# Mutating a nanobody against a PilZ domain protein

The target is a PilZ domain-containing protein from Geobacteraceae, and the sequence used here may cover just one domain.

Target sequence: MYKEKRNFARLALHAKANIHVDDEMVEAEVENLSMKGVFVTSARKMEIEDKVSVTIYHTLTPQILCDLKAKVVRVTDRGMGLQFEKTLLD

The site is largely hydrophobic. It includes strand residues Leu33 and Gln63 to Leu68, and loop residues Leu13, Met35 and Lys86 to Asp90.

Starting nanobody: QVKLEESGGGLVQAGGSLRLSCAASGRTRSIFVVGWFRQTPGKERELVAAIFRFIPITHYADSVKGRFTISRDNAKSTVYLQMNSLKPEDTAVYYCAANIVRRNKKYWGPGTQVTVSS

The predicted pose of the binder on its target:
Amino acid sequence: MYKEKRNFARLALHAKANIHVDDEMVEAEVENLSMKGVFVTSARKMEIEDKVSVTIYHTLTPQILCDLKAKVVRVTDRGMGLQFEKTLLD
Amino acid sequence: QVKLEESGGGLVQAGGSLRLSCAASGRTRSIFVVGWFRQTPGKERELVAAIFRFIPITHYADSVKGRFTISRDNAKSTVYLQMNSLKPEDTAVYYCAANIVRRNKKYWGPGTQVTVSS
Repeated sequence: MYKEKRNFARLALHAKANIHVDDEMVEAEVENLSMKGVFVTSARKMEIEDKVSVTIYHTLTPQILCDLKAKVVRVTDRGMGLQFEKTLLD
Repeated sequence: QVKLEESGGGLVQAGGSLRLSCAASGRTRSIFVVGWFRQTPGKERELVAAIFRFIPITHYADSVKGRFTISRDNAKSTVYLQMNSLKPEDTAVYYCAANIVRRNKKYWGPGTQVTVSS
């Protein structure tokens, strides 16, 4: 019951990210989004300090929400954290 | 084009409440995030709160958590900031800002003064 509550909160975001570096593209689930960055869950990871292009989109009403440059600032076993070059309201 | 206009500012005693409104007009369907900023003379604008249009995420500065609530009414293209338990430190000009999808272009309102007296 308590574990289902956490999973339900994750599913409420309904957002994915396409992350591009060079000729590669990774599609990942958005776990957290802020004005300064995004954390995504992905089996495939990049390296800290990699500069990437990120497209975030809503999956239920397929619509691009933003398209930004970012830097990988955290890598974990679940995924990676990306810091936007400019905030969503810069 | 998107135009933003704030309202609801004013003078209030410490401990009081105000509700700010940010009304958007023009191509408002392109807005994906709206934020409230505040600024005191001689300091940079500070993000206070933000709300996304299409996903259920809100953000708050630590200094206002538990006291301020951001909300939206998409039918009226309006975002609200409910400010409770106001402190003199909350005195500032409050601006709303919006970013639009695909173009990553930002729009600002002219600002509304909030003054909290001791």

Every structure and binding outcome here is computed, not measured. Numbering runs sequentially along each chain rather than following an antibody scheme. All mutations are in the nanobody, and each mutant is compared with the parent sequence, the best design up to that point.

## V33I and F52E

Val33 in CDR1 touches the target's Met35, Leu88 and Leu89, while Phe52 in CDR2 rests against its Leu33, Met35 and Leu88. What do isoleucine and glutamate do here?

Prediction: The pair is expected to reduce affinity sharply, and no reliable complex emerges. Burying glutamate's charge among greasy side chains is a likely cause, though V33I may contribute.

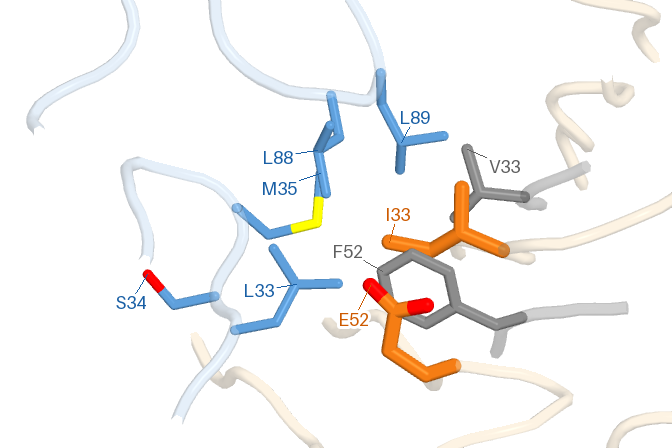
V33I and F52E near target Leu33, Met35, Leu88 and Leu89, with old side chains gray, new ones orange and target residues blue. The close-ups each come from a single predicted structure, whose polar contacts are dashed; some don't hold up in repeat predictions, and the text doesn't count them.

## N104L

Asn104 in CDR3 has no consistent contact with the target. Does a leucine change anything?

Prediction: The mutant ranks worse, and its placement is uncertain. The contacts do not explain why.

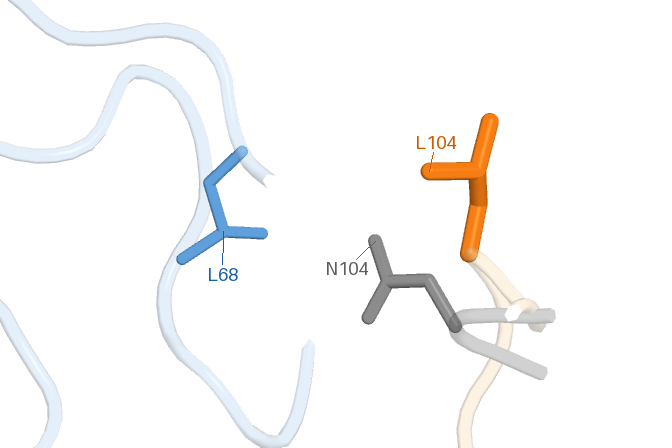
N104L overlaid on the parent's pose, with target Leu68.

## N99L

Asn99 in CDR3 lies against the target's Leu88 and hydrogen-bonds to its backbone. What happens with a similarly sized but nonpolar leucine?

Prediction: N99L is predicted to improve binding and joins the parent sequence. Leu99 still touches target Leu88, without the hydrogen bond, and the binder's Phe32 now reaches target Leu33. Hydrophobic packing seems to be worth more here than the polar bond.

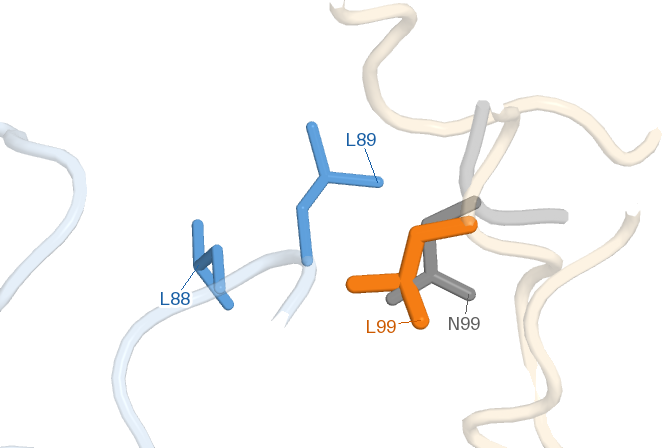
N99L beside target Leu88 and Leu89.

## F32L and V34T

Phe32 in CDR1 contacts the target's Leu33, Leu65, Cys66 and Leu88, whereas the binder's Val34 only grazes target Leu89. How do leucine and threonine compare?

Prediction: This mutant ranks far worse, with no dependable binding mode. Either lost ring contacts or a disturbed nanobody core could be responsible.

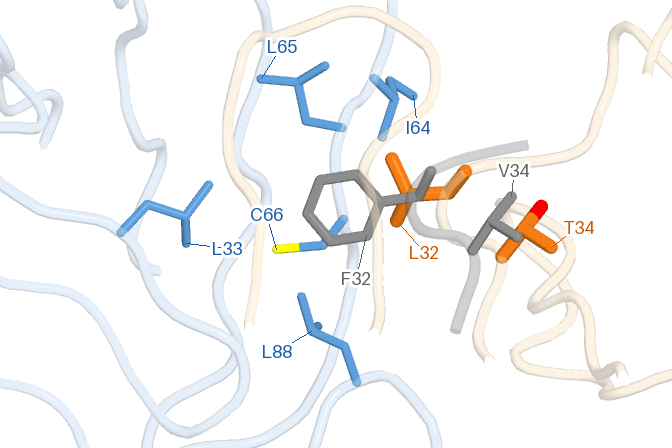
F32L and V34T with target Leu33, Leu65, Cys66 and Leu88.

## F52V and P56L

In CDR2, Phe52 covers the target's Leu33, Met35 and Leu88, and Pro56 meets its Leu13. What if they become valine and leucine?

Prediction: Binding is predicted to be much weaker, and the model finds no convincing pose. Valine may be too short to replace the ring, and losing proline may loosen the loop.

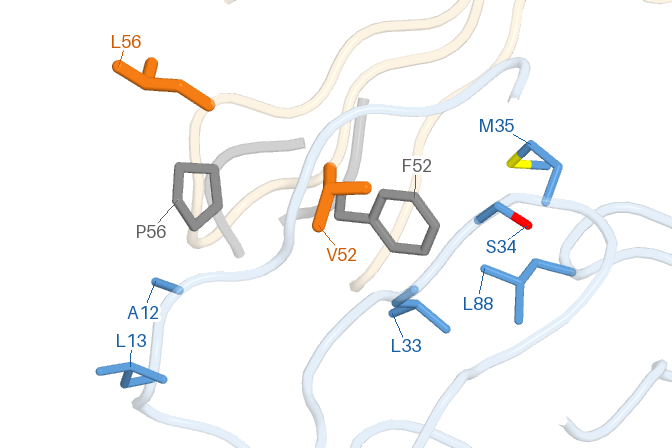
F52V and P56L with target Leu13, Leu33, Met35 and Leu88.

## F32L and K106T

Phe32 sits in its hydrophobic patch, while Lys106 in CDR3 hydrogen-bonds to the backbone of target Leu89 and Asp90. What follows from leucine and threonine at these positions?

Prediction: A large drop in affinity is expected, with the complex left unresolved. Threonine lacks lysine's reach, but F32L could account for the drop too.

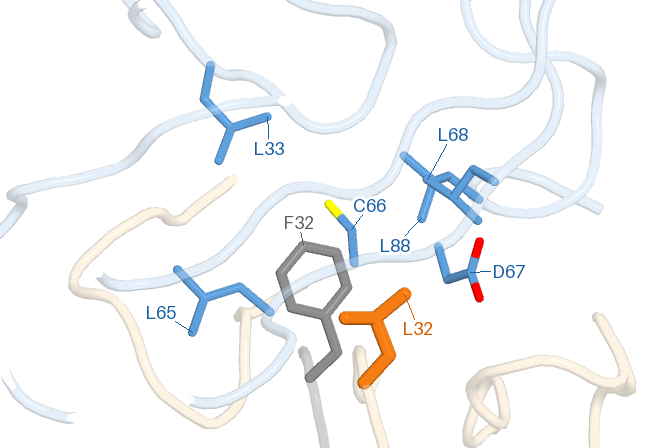
F32L with target Leu33, Leu65, Cys66 and Leu88.

## V101L and N104S

In CDR3, Val101 leans on the target's Ile64 and Leu65, and Asn104 brushes its Leu68. How does a leucine and serine pairing fare?

Prediction: Together they are predicted to impair binding severely. Without a trustworthy pose, the cause remains unclear.

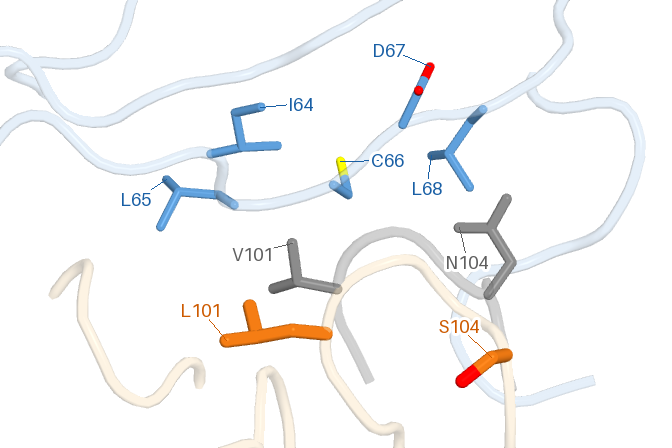
V101L and N104S along target Ile64 to Leu68.

## F32L

The ring of Phe32 spans target Leu33, Leu65, Cys66 and Leu88. What does leucine do on its own?

Prediction: It ranks far worse and yields no reliable complex. F32L is therefore enough to explain the losses in both earlier mutants that contain it. A branched side chain apparently fits this patch less well than a flat ring.

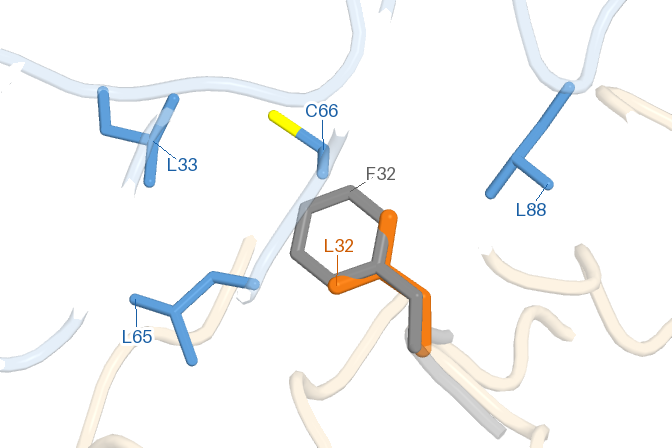
F32L facing target Leu33, Leu65, Cys66 and Leu88.

## P56G

Pro56 touches the target's Leu13. What is the effect of flexible glycine?

Prediction: The mutant is predicted to bind more weakly, in no well-defined position. Proline probably helps by shaping CDR2 as well as through its contact.

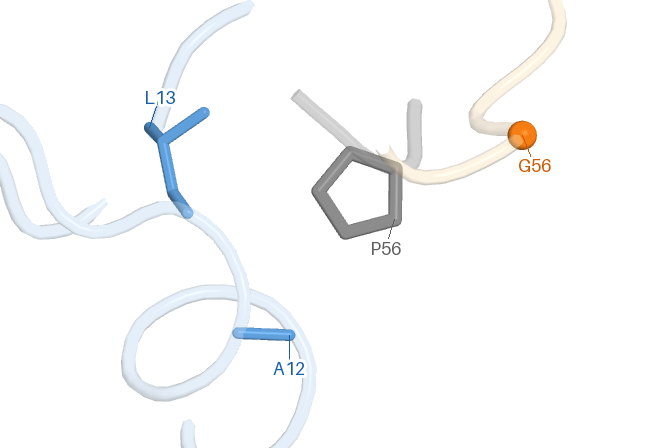
P56G near target Ala12 and Leu13.

## F32G and A97H

Phe32 lies across the patch around target Leu65, and Ala97 in CDR3 scarcely reaches target Leu89. What happens when the first shrinks to glycine and the second grows to histidine?

Prediction: Affinity is expected to stay about level, and the parent sequence is kept. Gly32 only skims target Leu65, but His97 presses against target Leu89 and hydrogen-bonds to its backbone. CDR2 shifts too, gaining contacts with target His58 and Thr61 and losing some with Leu13, Met35 and Leu65. The new contacts may offset the missing ring, so Phe32 is not indispensable in every setting.

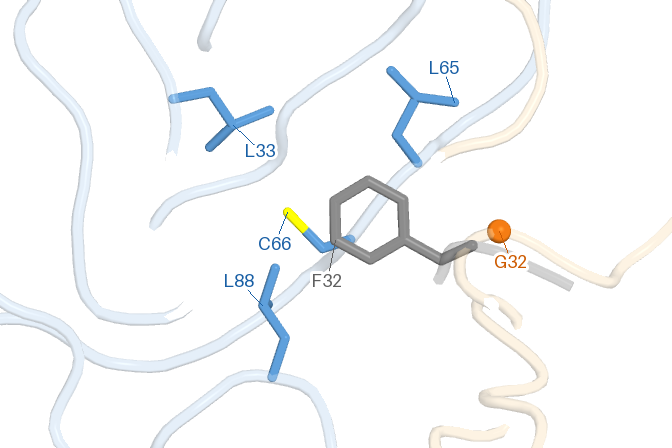
F32G with target Leu33, Leu65, Cys66 and Leu88.

## F32Y and R102Y

Phe32 has mostly nonpolar partners, while Arg102 in CDR3 lightly touches the target's Ile64 and Asp67. What does tyrosine do at both positions?

Prediction: The mutant is predicted to bind far more weakly, with no settled pose. A hydroxyl may be unwelcome in the hydrophobic patch, although R102Y cannot be ruled out.

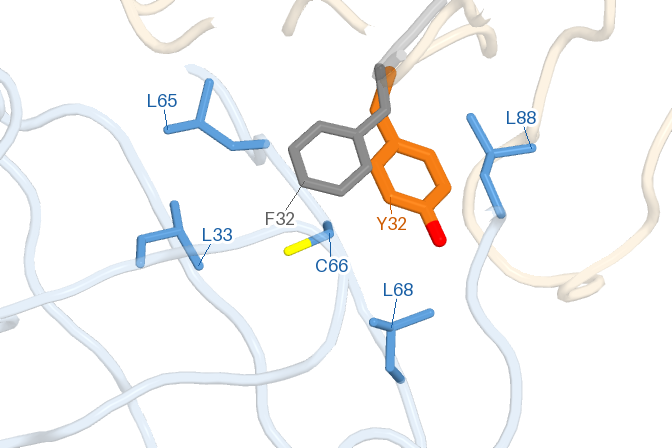
F32Y with target Leu33, Leu65, Cys66, Leu68 and Leu88.

## V101K and R103G

Val101 rests on the target's Ile64 and Leu65, and Arg103 has no stable partner. How do lysine and glycine affect this stretch of CDR3?

Prediction: The pair is expected to enhance affinity, and both enter the parent sequence. Lys101 lies along target Leu65 and Cys66, hydrogen-bonds to the backbone of Ile64, and pairs its own backbone with that of Asp67. Gly103 makes only faint contact.

Elsewhere, Phe32 trades target Leu88 for Leu68, and the binder's Val33 loses target Met35 and Leu89. Framework residues Phe37 and Leu47 pick up target Leu88 and Leu89, respectively. Closer pairing with the target strand plausibly explains the gain, but neither mutation is tested alone.

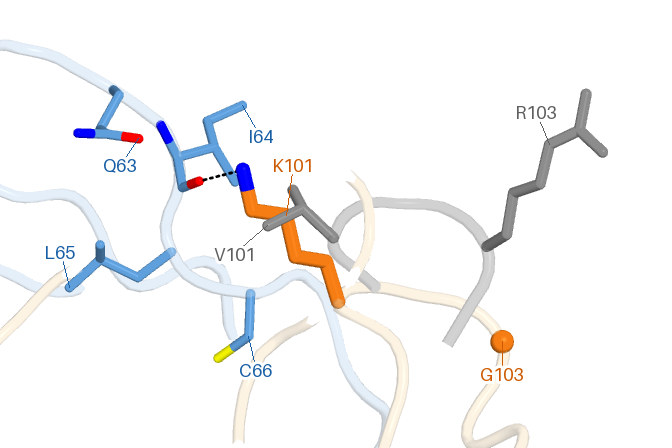
V101K and R103G beside target Gln63 to Cys66.

## R102T

Arg102 now sits against the target's Asp67. What changes with a short, neutral threonine?

Prediction: The mutant ranks about the same and is not carried forward. Thr102 has just glancing contact with target Asp67 and Leu68, suggesting that arginine adds little at this stage.

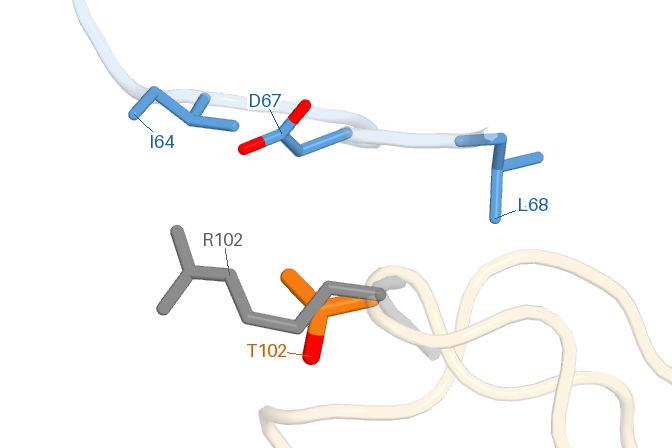
R102T near target Ile64, Asp67 and Leu68.

## F52N and K106Q

Phe52 covers target Leu33, Ser34 and Met35, and Lys106 hydrogen-bonds to the backbone of target Thr87, Leu88 and Asp90. How do two amide side chains compare?

Prediction: They are predicted to impair binding greatly, leaving no credible complex. Asparagine gives up hydrophobic surface and glutamine gives up a charged hydrogen-bond donor, so either could be the cause.

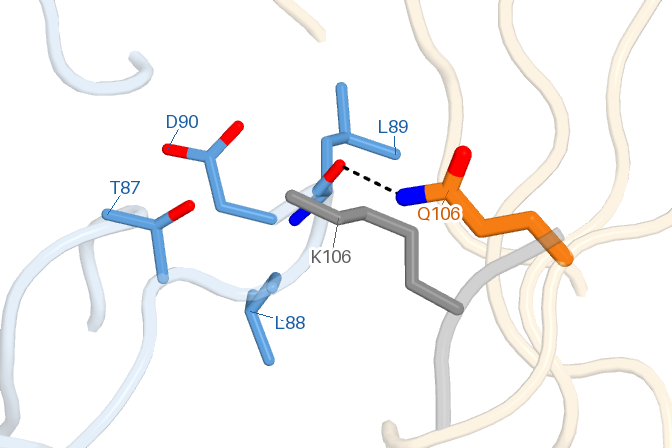
K106Q beside target Thr87 to Asp90.

## V33L and N104G

The binder's Val33 contacts target Leu88, and Asn104 now contacts target Lys86. What do leucine and glycine bring?

Prediction: Reduced affinity is expected. The new leucine reaches target Met35 as well as Leu88, while Gly104 hardly meets the target. Lys101 loses touch with target Cys66, and Lys106 loses its hydrogen bond to target Leu88. The extra bulk at position 33 may nudge CDR3 out of place.

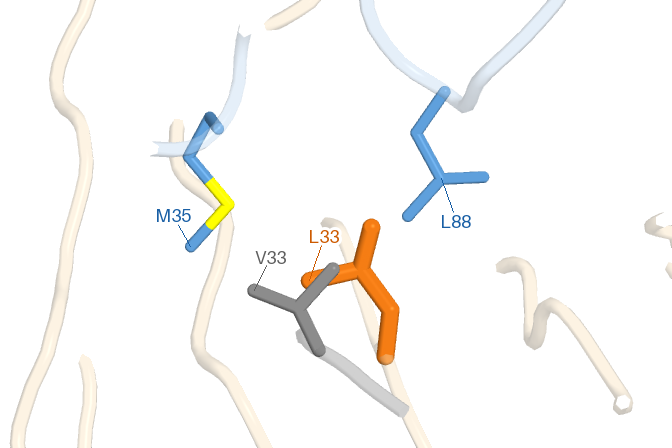
V33L with target Met35 and Leu88.

## I55L and N104G

Ile55 in CDR2 touches the target's Leu13, His58 and Leu65, and Asn104 lies against its Lys86. What happens when they become leucine and glycine?

Prediction: This mutant is predicted to bind much more tightly and becomes the parent sequence. Leu55 keeps only the contact with target Leu65, and Gly104 grazes target Leu68 and Lys86. Gly103 gains a backbone hydrogen bond with target Asp67, perhaps because a second glycine lets CDR3 settle against the strand. Yet N104G also appears in the previous, lower-ranking mutant, so its partner mutation matters.

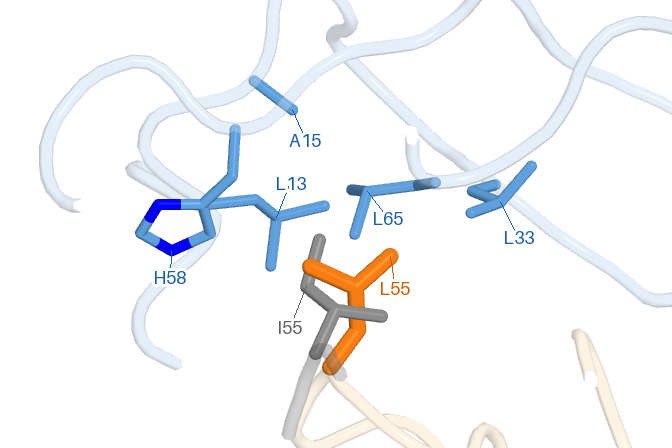
I55L with target Leu13, His58 and Leu65.

## G35E

The binder's Gly35 in CDR1 only just reaches target Leu88. What does glutamate do there?

Prediction: G35E ranks far worse, and no reliable pose is found. It probably forces bulk and charge into a tight, nonpolar space.

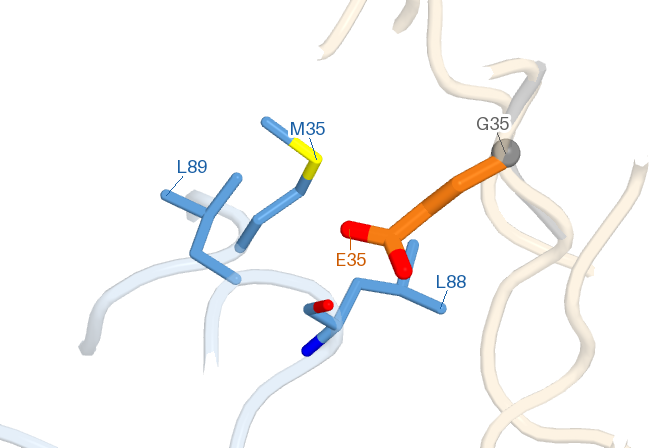
G35E overlaid on the parent's pose, with target Met35, Leu88 and Leu89.

## The final design

The best design carries I55L, N99L, V101K, R103G and N104G. It is predicted to bind far more tightly than the starting nanobody, and its interface is modelled with confidence.

Final sequence: QVKLEESGGGLVQAGGSLRLSCAASGRTRSIFVVGWFRQTPGKERELVAAIFRFLPITHYADSVKGRFTISRDNAKSTVYLQMNSLKPEDTAVYYCAALIKRGGKKYWGPGTQVTVSS

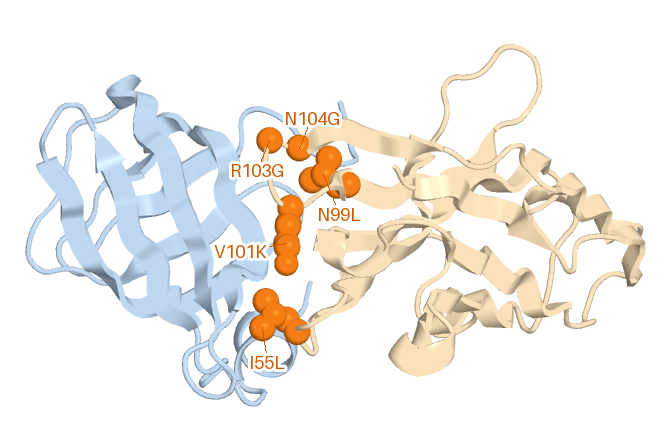
The final complex, with the target pale blue, the binder pale orange and side chains that differ from the start as orange spheres.

## What this target wants from a binder

The predictions favor broad hydrophobic coverage. Phe32 lies on target Leu33, Leu65, Cys66, Leu68 and Phe84, and Phe52 covers target Leu33 to Met35. The binder's Val33, Phe37, Leu47 and Leu99 cover target Leu88 and Leu89 between them. In CDR2, Leu55 meets target Leu65, and Ile57 meets target Leu13 and Leu33.

They also favor hydrogen bonds to the target's backbone. Long lysines at 101 and 106 reach target Ile64 and Leu88, while the main chain of Lys101 and Gly103 pairs with target Asp67. Glycines at 103 and 104 may ease that fit. Arg102 forms a salt bridge with target Asp67, though threonine ranks similarly in an earlier parent.

The clearest mutations to avoid, each predicted to impair binding alone, are F32L, G35E, P56G and N104L. Replacing Phe52 or Lys106, or enlarging Val33, also looks unfavorable, but that evidence comes only from paired mutations.